Student: The target is a ketosteroid isomerase-like protein from Sphingomonadales: MRHAEDLAGINAALACYVDGVNQRDAALWASSWDEEAEWRLFDPEPVRGREAIVAAWTAAMADFPFVVMHATQGQVLVEGDEAQGRSYTSEVAETADGRHLRVWGCYVDRYRKRNGVWRFSSRTFSILKSEDHSS

The starting antibody Fv is: VH: QVQLVQSGAEVKKPGSSVKVSCKASGGSFSLYRFNWVRQAPGQGLEWMGGIFFLFDVTNYAQKFQGRVTITADKSTSTAYMELSSLRSEDTAVYYCAREFYYGDAPIGGMDVWGQGTTVTVSS VL: QSVLTQPPSASGTPGQRVTISCSGSSSNSGLDGINWYQQLPGTAPKLLIYDNNKRPSGVPDRFSGSKSGTSASLAISGLQSEDEADYYCAALDIKNSKTVFGGGIKLTVL

Modelled complex:
């Protein structure tokens, strides 16, 4: 049985992630992650732990002079202090070397509640569609 | 302009190792996988592996697993490929090439290539 | 194991339209976005087409790409003598994050 409070907390973690991106706020973005989280950008070698995830993200964001992310929470299954689900993104991005991108993506997520707060314990990204409008 | 400049030609004996460098300049490199692709004389292109520059994440073709090591030095924007236990069949031109990634997904193919490094393995 | 298959050679005469094929096997499920590379004799490969049908800046529009199912094609219209080269298709095997090249096709212009 899902609790409305748990779903709200999971949506808040996603909101911190998205606002962290759009406001370029590393502390806010970091607050969406569990301390022992895995960012599964590439199957054999995830980025492990909040500190490493934030460092990698900060370095990557330096190469995006412009980015906007919109996200919609998909279906979520809550089991005690753990949850899993999907979220969907629509992103517009410009890179430092002049790419102009539209990207539609899907995250497969796991969440963990610690001390009453839900955070991502893992995120796995895949592209549903992309467009490169670079001239 | 983005350039990938590779180290010079090498002549090696069987059983030894070779380490080829690929230095990137003139653009951003943190969102790219740097691939190593070789071409034996008269043969086609053969992907060996690659490294995601920012994350130090590597992928290897099964054929080379255990013999190839790909690394990067972010401070010098340089990728390296080391091939051990060399055989005469490893005589080839070795190319590096960059490929843009958004997250774990490539966009746009290998758009810039190095000039190639000839490695000759002979007794 | 993912495999892209190309015929070993093709030929045409100046001004002709030539189509070069590339096919995946059923074991190549998850292969997306075919890229095409041109390799002139003695040179590094050059990206010619990406994401099935998109041209990088500087590639003439007489080069075009298409994909249908597991089969992809590169078309060259108005064939010129400088188009004589080796042509490779390539794609990512998504499950393994491994790049696959086709065997290459030698195009002769005569």
């Amino acid at each position: 049985m899902r609790h409305a409070e748990d779903l709200a907390g999971i949506n808040a973690a996603l909101a911190c992630y998205v606002d962290g991106v759009n406001q370029r706020d590393a502390a806010l973005w970091a607050s969406s992650w569990d301390e022992e989280a895995e960012w599964r950008l590439f199957d054999p070698e995830p980025v492990r732990g909040r500190e490493a995830i934030v460092a990698a993200w900060t370095a990557a964001m330096a190469d995006f002079p412009f980015v906007v992310m919109h996200a919609t929470q998909g279906q979520v299954l809550v089991e005690g202090d753990e949850a899993q689900g999907r979220s969907y993104t629509s992103e517009v991005a410009e890179t430092a070397d002049g790419r102009h991108l539209r990207v539609w993506g899907c995250y497969v997520d796991r969440y963990r509640k610690r001390n009453g707060v839900w955070r991502f314990s893992s995120r796995t990204f895949s592209i549903l569609k992309s467009e490169d409008h670079s001239s | 302009q983005v350039q990938l400049v590779q180290s010079g030609a090498e002549v090696k004996k069987p059983g030894s190792s070779v380490k080829v460098s690929c230095k990137a300049s003139g653009g951003s490199f943190s969102l790219y996988r740097f691939n190593w692709v070789r071409q034996a004389p008269g043969q086609g292109l053969e992907w060996m592996g690659g490294i995601f520059f920012l994350f130090d994440v590597t992928n290897y073709a099964q054929k080379f697993q255990g013999r190839v090591t790909i690394t990067a030095d972010k401070s010098t924007s340089t990728a390296y490929m080391e091939l051990s236990s060399l055989r005469s069949e490893d005589t080839a031109v070795y190319y590096c090439a960059r490929e843009f990634y958004y997250g774990d997904a490539p966009i746009g193919g290998m758009d810039v290539w190095g000039q190639g490094t000839t490695v000759t393995v002979s007794s | 194991q993912s495999v892209l298959t190309q015929p070993p050679s093709a030929s045409g005469t100046p001004g002709q339209r030539v189509t070069i094929s590339c096919s995946g096997s059923s074991s190549n499920s998850g292969l997306d976005g075919i890229n095409w590379y041109q390799q002139l004799p003695g040179t590094a490969p050059k990206l010619l087409i990406y994401d099935n049908n998109k041209r990088p800046s500087g590639v003439p529009d007489r080069f075009s790409g298409s994909k249908s199912g597991t089969s992809a094609s590169l078309a060259i219209s108005g064939l010129q003598s400088e188009d004589e080269a080796d042509y490779y298709c390539a794609a990512l095997d998504i499950k393994n994050s491994k790049t696959v090249f086709g065997g290459g096709i030698k195009l002769t212009v005569l």

The structures and binding effects discussed here, however plausible, are predictions rather than measurements.

In the first trial, does H:T58A undermine what the starting design, our reference, already does well?

Tutor: No, it is predicted to keep pace, and the reference stays. Neither H:Thr58 in CDR-H2 nor its alanine replacement makes lasting contact with the target. Numbering runs sequentially along the heavy (H:) and light (L:) chains, and unprefixed residues are the target's.

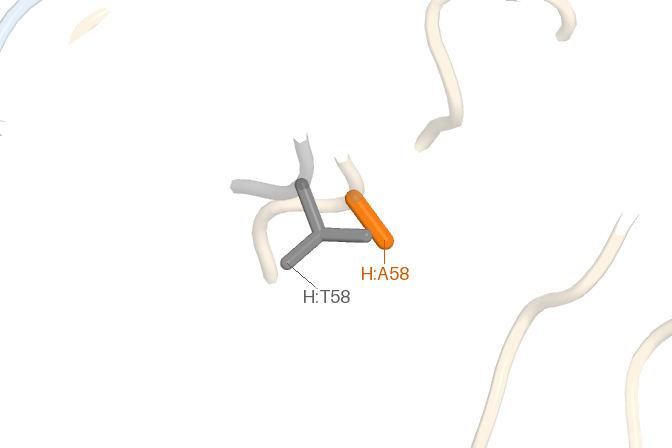
H:T58A is shown with the old side chain gray and the new orange, with no target residue (blue in close-ups) near enough to draw. Only one of the repeated predictions is pictured each time, with dashes for its possible hydrogen bonds; the text counts only contacts that most of the models share.

Student: Is a variant with H:S28K, H:L31H and H:F100E likely to gain or lose affinity?

Tutor: It is predicted to lose a great deal. In the reference's CDR-H1, H:Ser28 hydrogen-bonds to Asp63 and H:Leu31 rests against Asp63 and Phe64. In CDR-H3, H:Phe100 lies against Thr95, Arg99 and Leu101. The variant cannot be placed reliably on the target, so its contacts are unknown and no single substitution can be blamed.

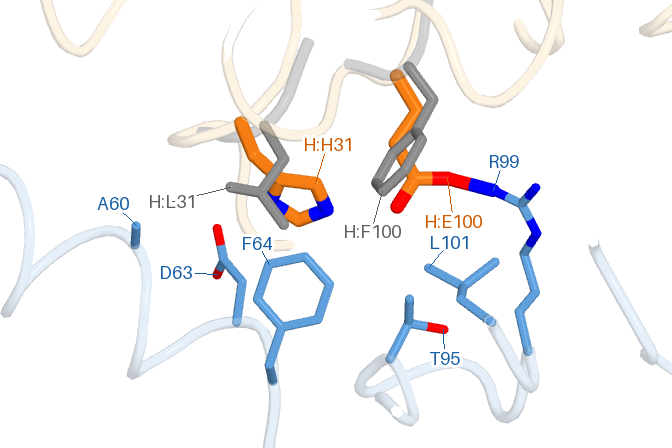
H:L31H and H:F100E are shown with target Asp63, Phe64, Thr95, Arg99 and Leu101.

Student: Imagine a version differing from the reference only by H:S30F, H:F100T and H:Y102H. How would its affinity compare?

Tutor: Its predicted affinity is far lower. H:Ser30 normally hydrogen-bonds to Asp63, while H:Tyr102 in CDR-H3 sits among Phe64, Leu101, Val103, Phe125 and Ile127 and hydrogen-bonds to Glu91. Shrinking both H:Phe100 and H:Tyr102 plausibly costs hydrophobic contact, but there is no dependable bound structure to confirm it.

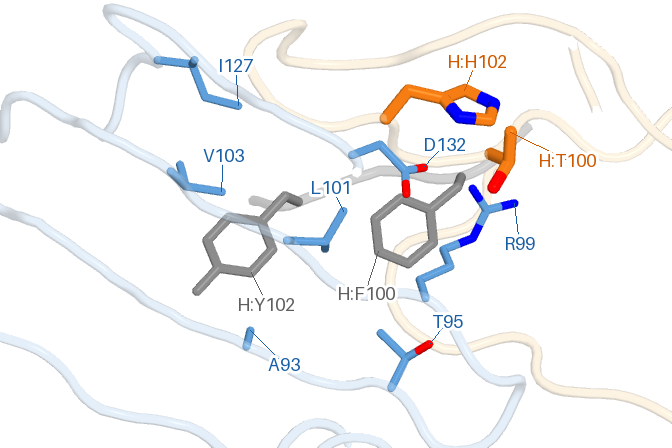
H:Y102H and H:F100T are overlaid on the earlier pose, with target Thr95, Arg99, Leu101, Val103 and Ile127.

Student: How does H:F100N alone change affinity?

Tutor: It lowers predicted affinity sharply, leaving the binding arrangement uncertain. A small polar amide probably cannot replace the ring against Thr95, Leu101 and Arg99. That fits the earlier glutamate and threonine variants too, although they carried other substitutions.

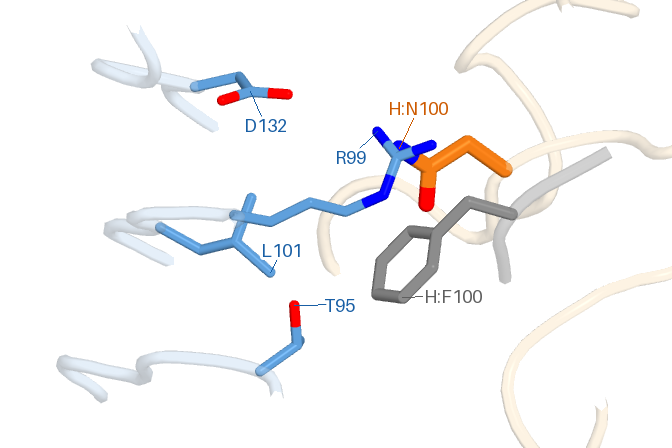
H:F100N is overlaid on the earlier pose, with target Thr95, Arg99, Leu101 and Asp132.

Student: Explain what H:L31Y, H:V57N and H:G103L do to binding.

Tutor: Together they severely impair modelled binding. In the reference, H:Leu31 meets Asp63 and Phe64, H:Val57 in CDR-H2 leans on Phe42, and H:Gly103 in CDR-H3 grazes Phe42 and Phe125. Replacing glycine might crowd or reshape the loop, but the variant's placement is too uncertain to identify a cause.

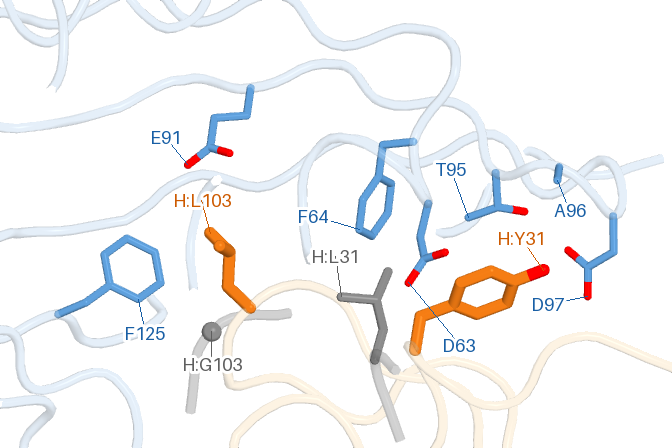
H:L31Y and H:G103L are shown with target Asp63, Phe64, Glu91 and Phe125.

Student: Describe how a variant with H:S28T, H:S30N and H:L31N binds compared with the reference.

Tutor: It is predicted to bind more tightly and becomes the reference. H:Thr28 keeps the hydrogen bond to Asp63. Where serine bonded to Asp63, H:Asn30 rests on Ala59 and bonds to its backbone. H:Asn31 retains leucine's contact with Phe64 while adding hydrogen bonds to Asp63 and the Ala60 backbone.

Short amides seem suited to the polar groups along this helix, though the credit belongs to the set. Elsewhere, L:Tyr50 gains contact with Asp132, and the losses include H:Tyr32's bond to Arg99.

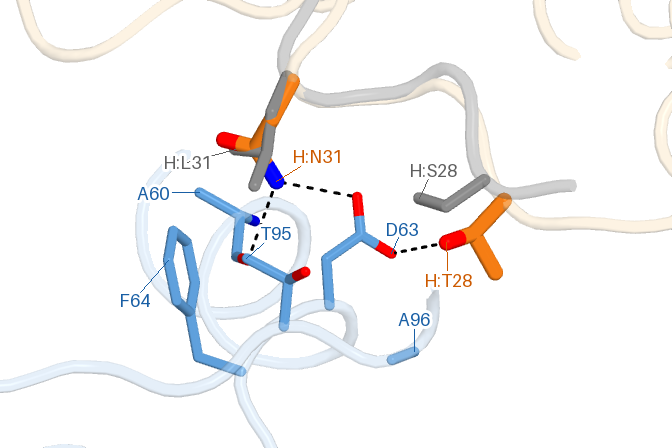
H:L31N and H:S28T are shown with target Ala60, Asp63 and Phe64.

Student: Do H:N31R, H:Y32L and H:D111R undermine what this reference does well?

Tutor: Yes, they badly undermine predicted binding, and no trustworthy pose emerges. They replace H:Asn31 at the helix, H:Tyr32, which hydrogen-bonds to Asp97, and H:Asp111 in CDR-H3, which forms a salt bridge with Arg99. Leucine's side chain cannot hydrogen-bond, and H:Arg111 could repel Arg99, so several causes are plausible.

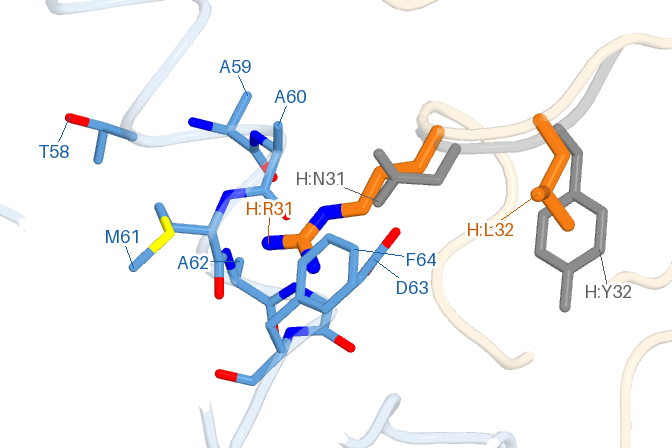
H:N31R and H:Y32L are overlaid on the earlier pose, with target Ala59, Ala60, Asp63 and Phe64.

Student: Assess whether L:S97Y is likely to gain or lose affinity.

Tutor: It is expected to gain affinity, and it is carried forward. L:Ser97 in CDR-L3 has no stable contact, whereas the longer tyrosine just reaches Phe42 and Asp43. The ring may help cover Phe42, but so light a touch explains the gain only partly. Meanwhile, H:Asn31 adds a backbone hydrogen bond to Asp63, and H:Tyr102 loses contact with Phe125 and Ile127.

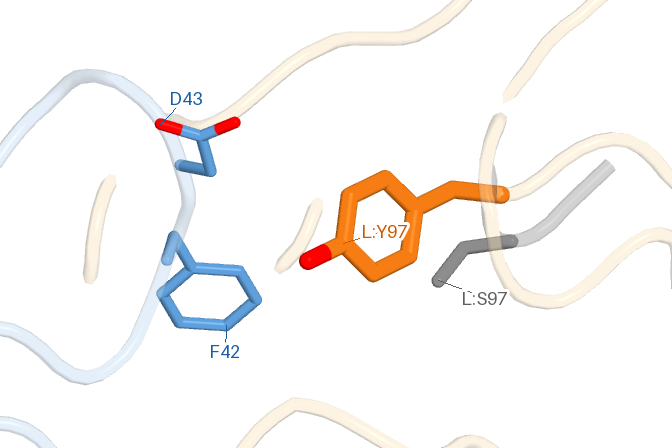
L:S97Y is shown with target Phe42 and Asp43.

Student: Suppose the only differences from the reference are H:V57I, H:G108D and L:Y50H. How would affinity compare?

Tutor: Computed affinity is lower. H:Ile57 keeps valine's contact with Phe42 and adds Glu45. In CDR-H3, H:Asp108 forms a salt bridge with Arg99, which glycine only brushed, but also sits near the negative Asp132. In the framework, L:His50 scarcely reaches Asp132, losing tyrosine's hydrogen bond and packing. The costs around Asp132 may outweigh the new contacts.

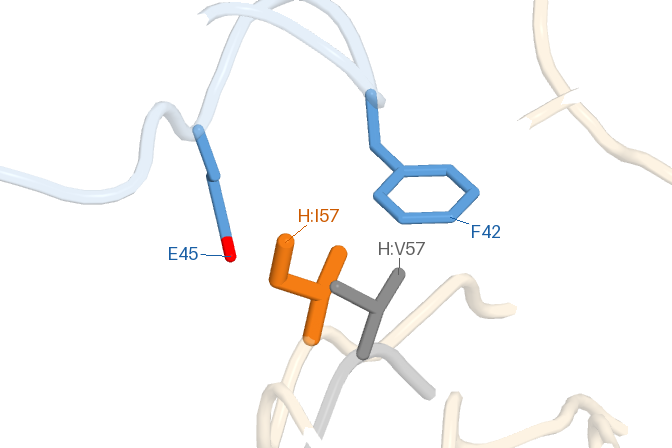
H:V57I is shown with target Phe42 and Glu45.

Student: How does H:N30K change affinity?

Tutor: It is predicted to lower it greatly. Lysine still lies against Ala59, but H:Asn30's hydrogen bonds to the Ala59 backbone and to Asp63 disappear. H:Thr28 also goes from bonding with Asp63 to simply touching it. Hydrogen-bond geometry appears to matter more here than a positive charge near an aspartate.

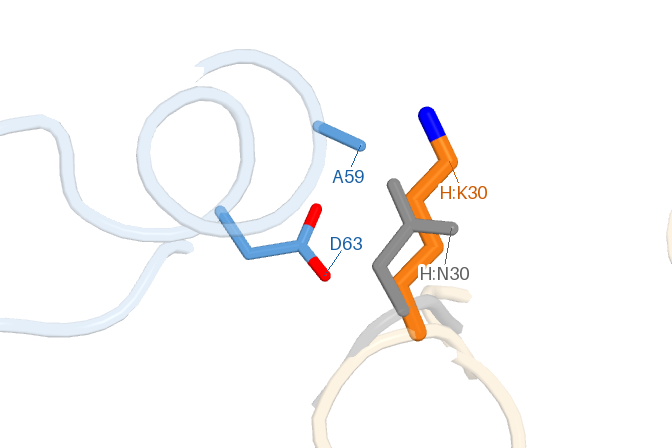
H:N30K is shown with target Ala59 and Asp63.

Student: What do H:V57K, H:D104N and L:D32E do to binding?

Tutor: They enhance predicted binding, giving a new reference. In CDR-H3, H:Asp104 only rested on Phe42, whereas H:Asn104 touches Leu41 and Phe42 and hydrogen-bonds to the backbones of Leu41 and Phe125. A neutral amide can donate hydrogen bonds that a carboxylate cannot, and probably tolerates these hydrophobic neighbours better.

H:Lys57 meets Phe42 as valine did, and neither L:Asp32 nor L:Glu32 in CDR-L1 holds a contact. H:D104N is thus a tempting explanation, but no variant isolates it.

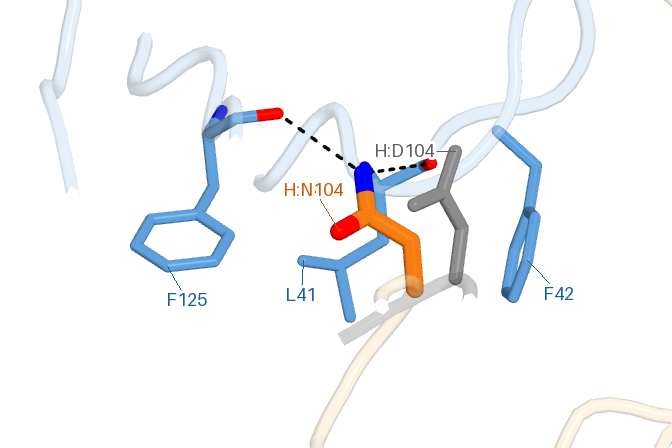
H:D104N is shown with target Leu41, Phe42 and Phe125.

Student: Describe how the H:M110L variant binds compared with the reference.

Tutor: It is modelled to bind about as well, and is not kept. Neither side chain at this CDR-H3 position steadily engages the target. H:Tyr102 gains contact with Leu101 and L:Tyr50 lets go of Asp132, with little net effect, suggesting that the latter contact is dispensable.

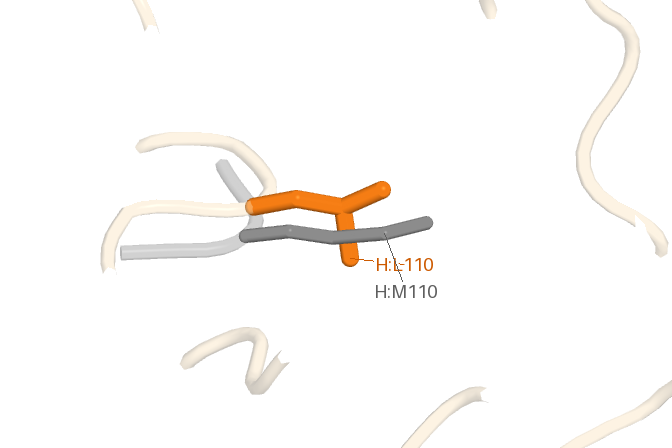
H:M110L is shown with no target residue near enough to draw.

Student: Do H:K57L, H:Y102N and L:Y50F undermine the reference's strengths?

Tutor: Yes, predicted binding falls steeply, and the new contacts cannot be assigned. H:Lys57 had touched Phe42, and L:Y50F removes the hydroxyl available to Asp132. H:Y102N removes a ring lying against Phe64, Glu91, Ala93 and Val103, with its hydrogen bond to Glu91. Asparagine is probably too short to do both jobs, echoing the histidine variant, though neither came alone.

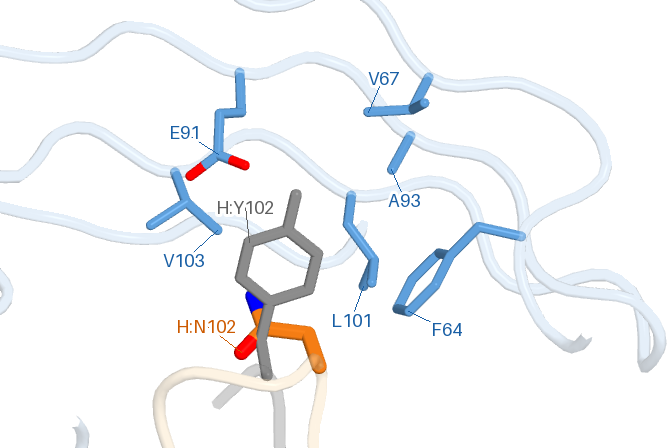
H:Y102N is shown with target Phe64, Glu91, Ala93 and Val103.

Student: Is H:N31H likely to gain or lose affinity?

Tutor: It is expected to lose affinity. Histidine keeps the bond to the Ala60 backbone and the contacts with Ala60 and Phe64, but only presses against Asp63, where asparagine hydrogen-bonded. Nearby, H:Asn30 loses its packing against Ala59, and H:Leu54 against Ala56. The bulkier ring may fit this helix less neatly.

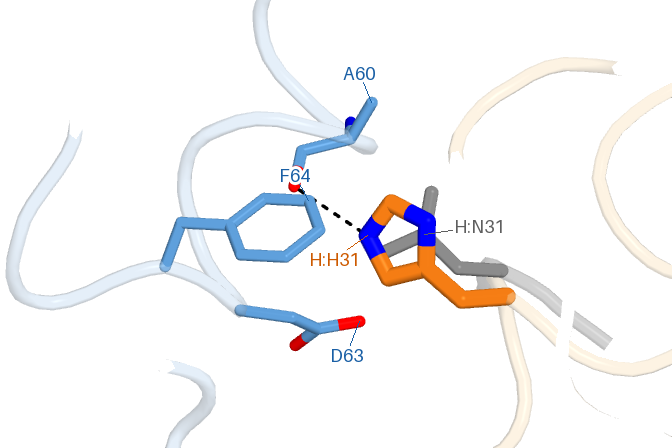
H:N31H is shown with target Ala60, Asp63 and Phe64.

Student: Which design is best overall?

Tutor: The one carrying H:S28T, H:S30N, H:L31N, H:V57K, H:D104N, L:D32E and L:S97Y, predicted to bind far better than the start, with a confidently modelled interface.

Its sequence is: VH: QVQLVQSGAEVKKPGSSVKVSCKASGGTFNNYRFNWVRQAPGQGLEWMGGIFFLFDKTNYAQKFQGRVTITADKSTSTAYMELSSLRSEDTAVYYCAREFYYGNAPIGGMDVWGQGTTVTVSS VL: QSVLTQPPSASGTPGQRVTISCSGSSSNSGLEGINWYQQLPGTAPKLLIYDNNKRPSGVPDRFSGSKSGTSASLAISGLQSEDEADYYCAALDIKNYKTVFGGGIKLTVL

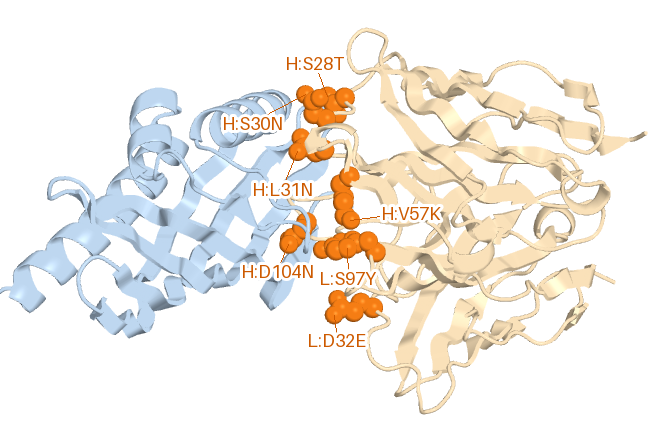
The final complex shows the target in pale blue, the binder in pale orange and side chains differing from the start as orange spheres.

Student: What does this target want from a binder?

Tutor: The predictions favor compact hydrogen-bonding side chains, H:Asn30 and H:Asn31, along the helix bearing Ala59, Ala60 and Asp63. In CDR-H3 they favor aromatics: H:Phe100 against Thr95, Arg99 and Leu101 and, on less direct evidence, H:Tyr102 reaching past hydrophobic residues to Glu91.

Around Phe42, the favored design places the rings of H:Phe52, H:Phe55 and L:Tyr97, although the first two were never varied, with neutral H:Asn104 bonding to nearby backbone. H:Arg98 and H:Tyr32 partner Asp97, and H:Asp111 partners Arg99.

The predictions argue against small polar replacements for the CDR-H3 aromatics and bulkier replacements for the CDR-H1 asparagines. More tentatively, they discourage placing like charges beside Arg99 or Asp132.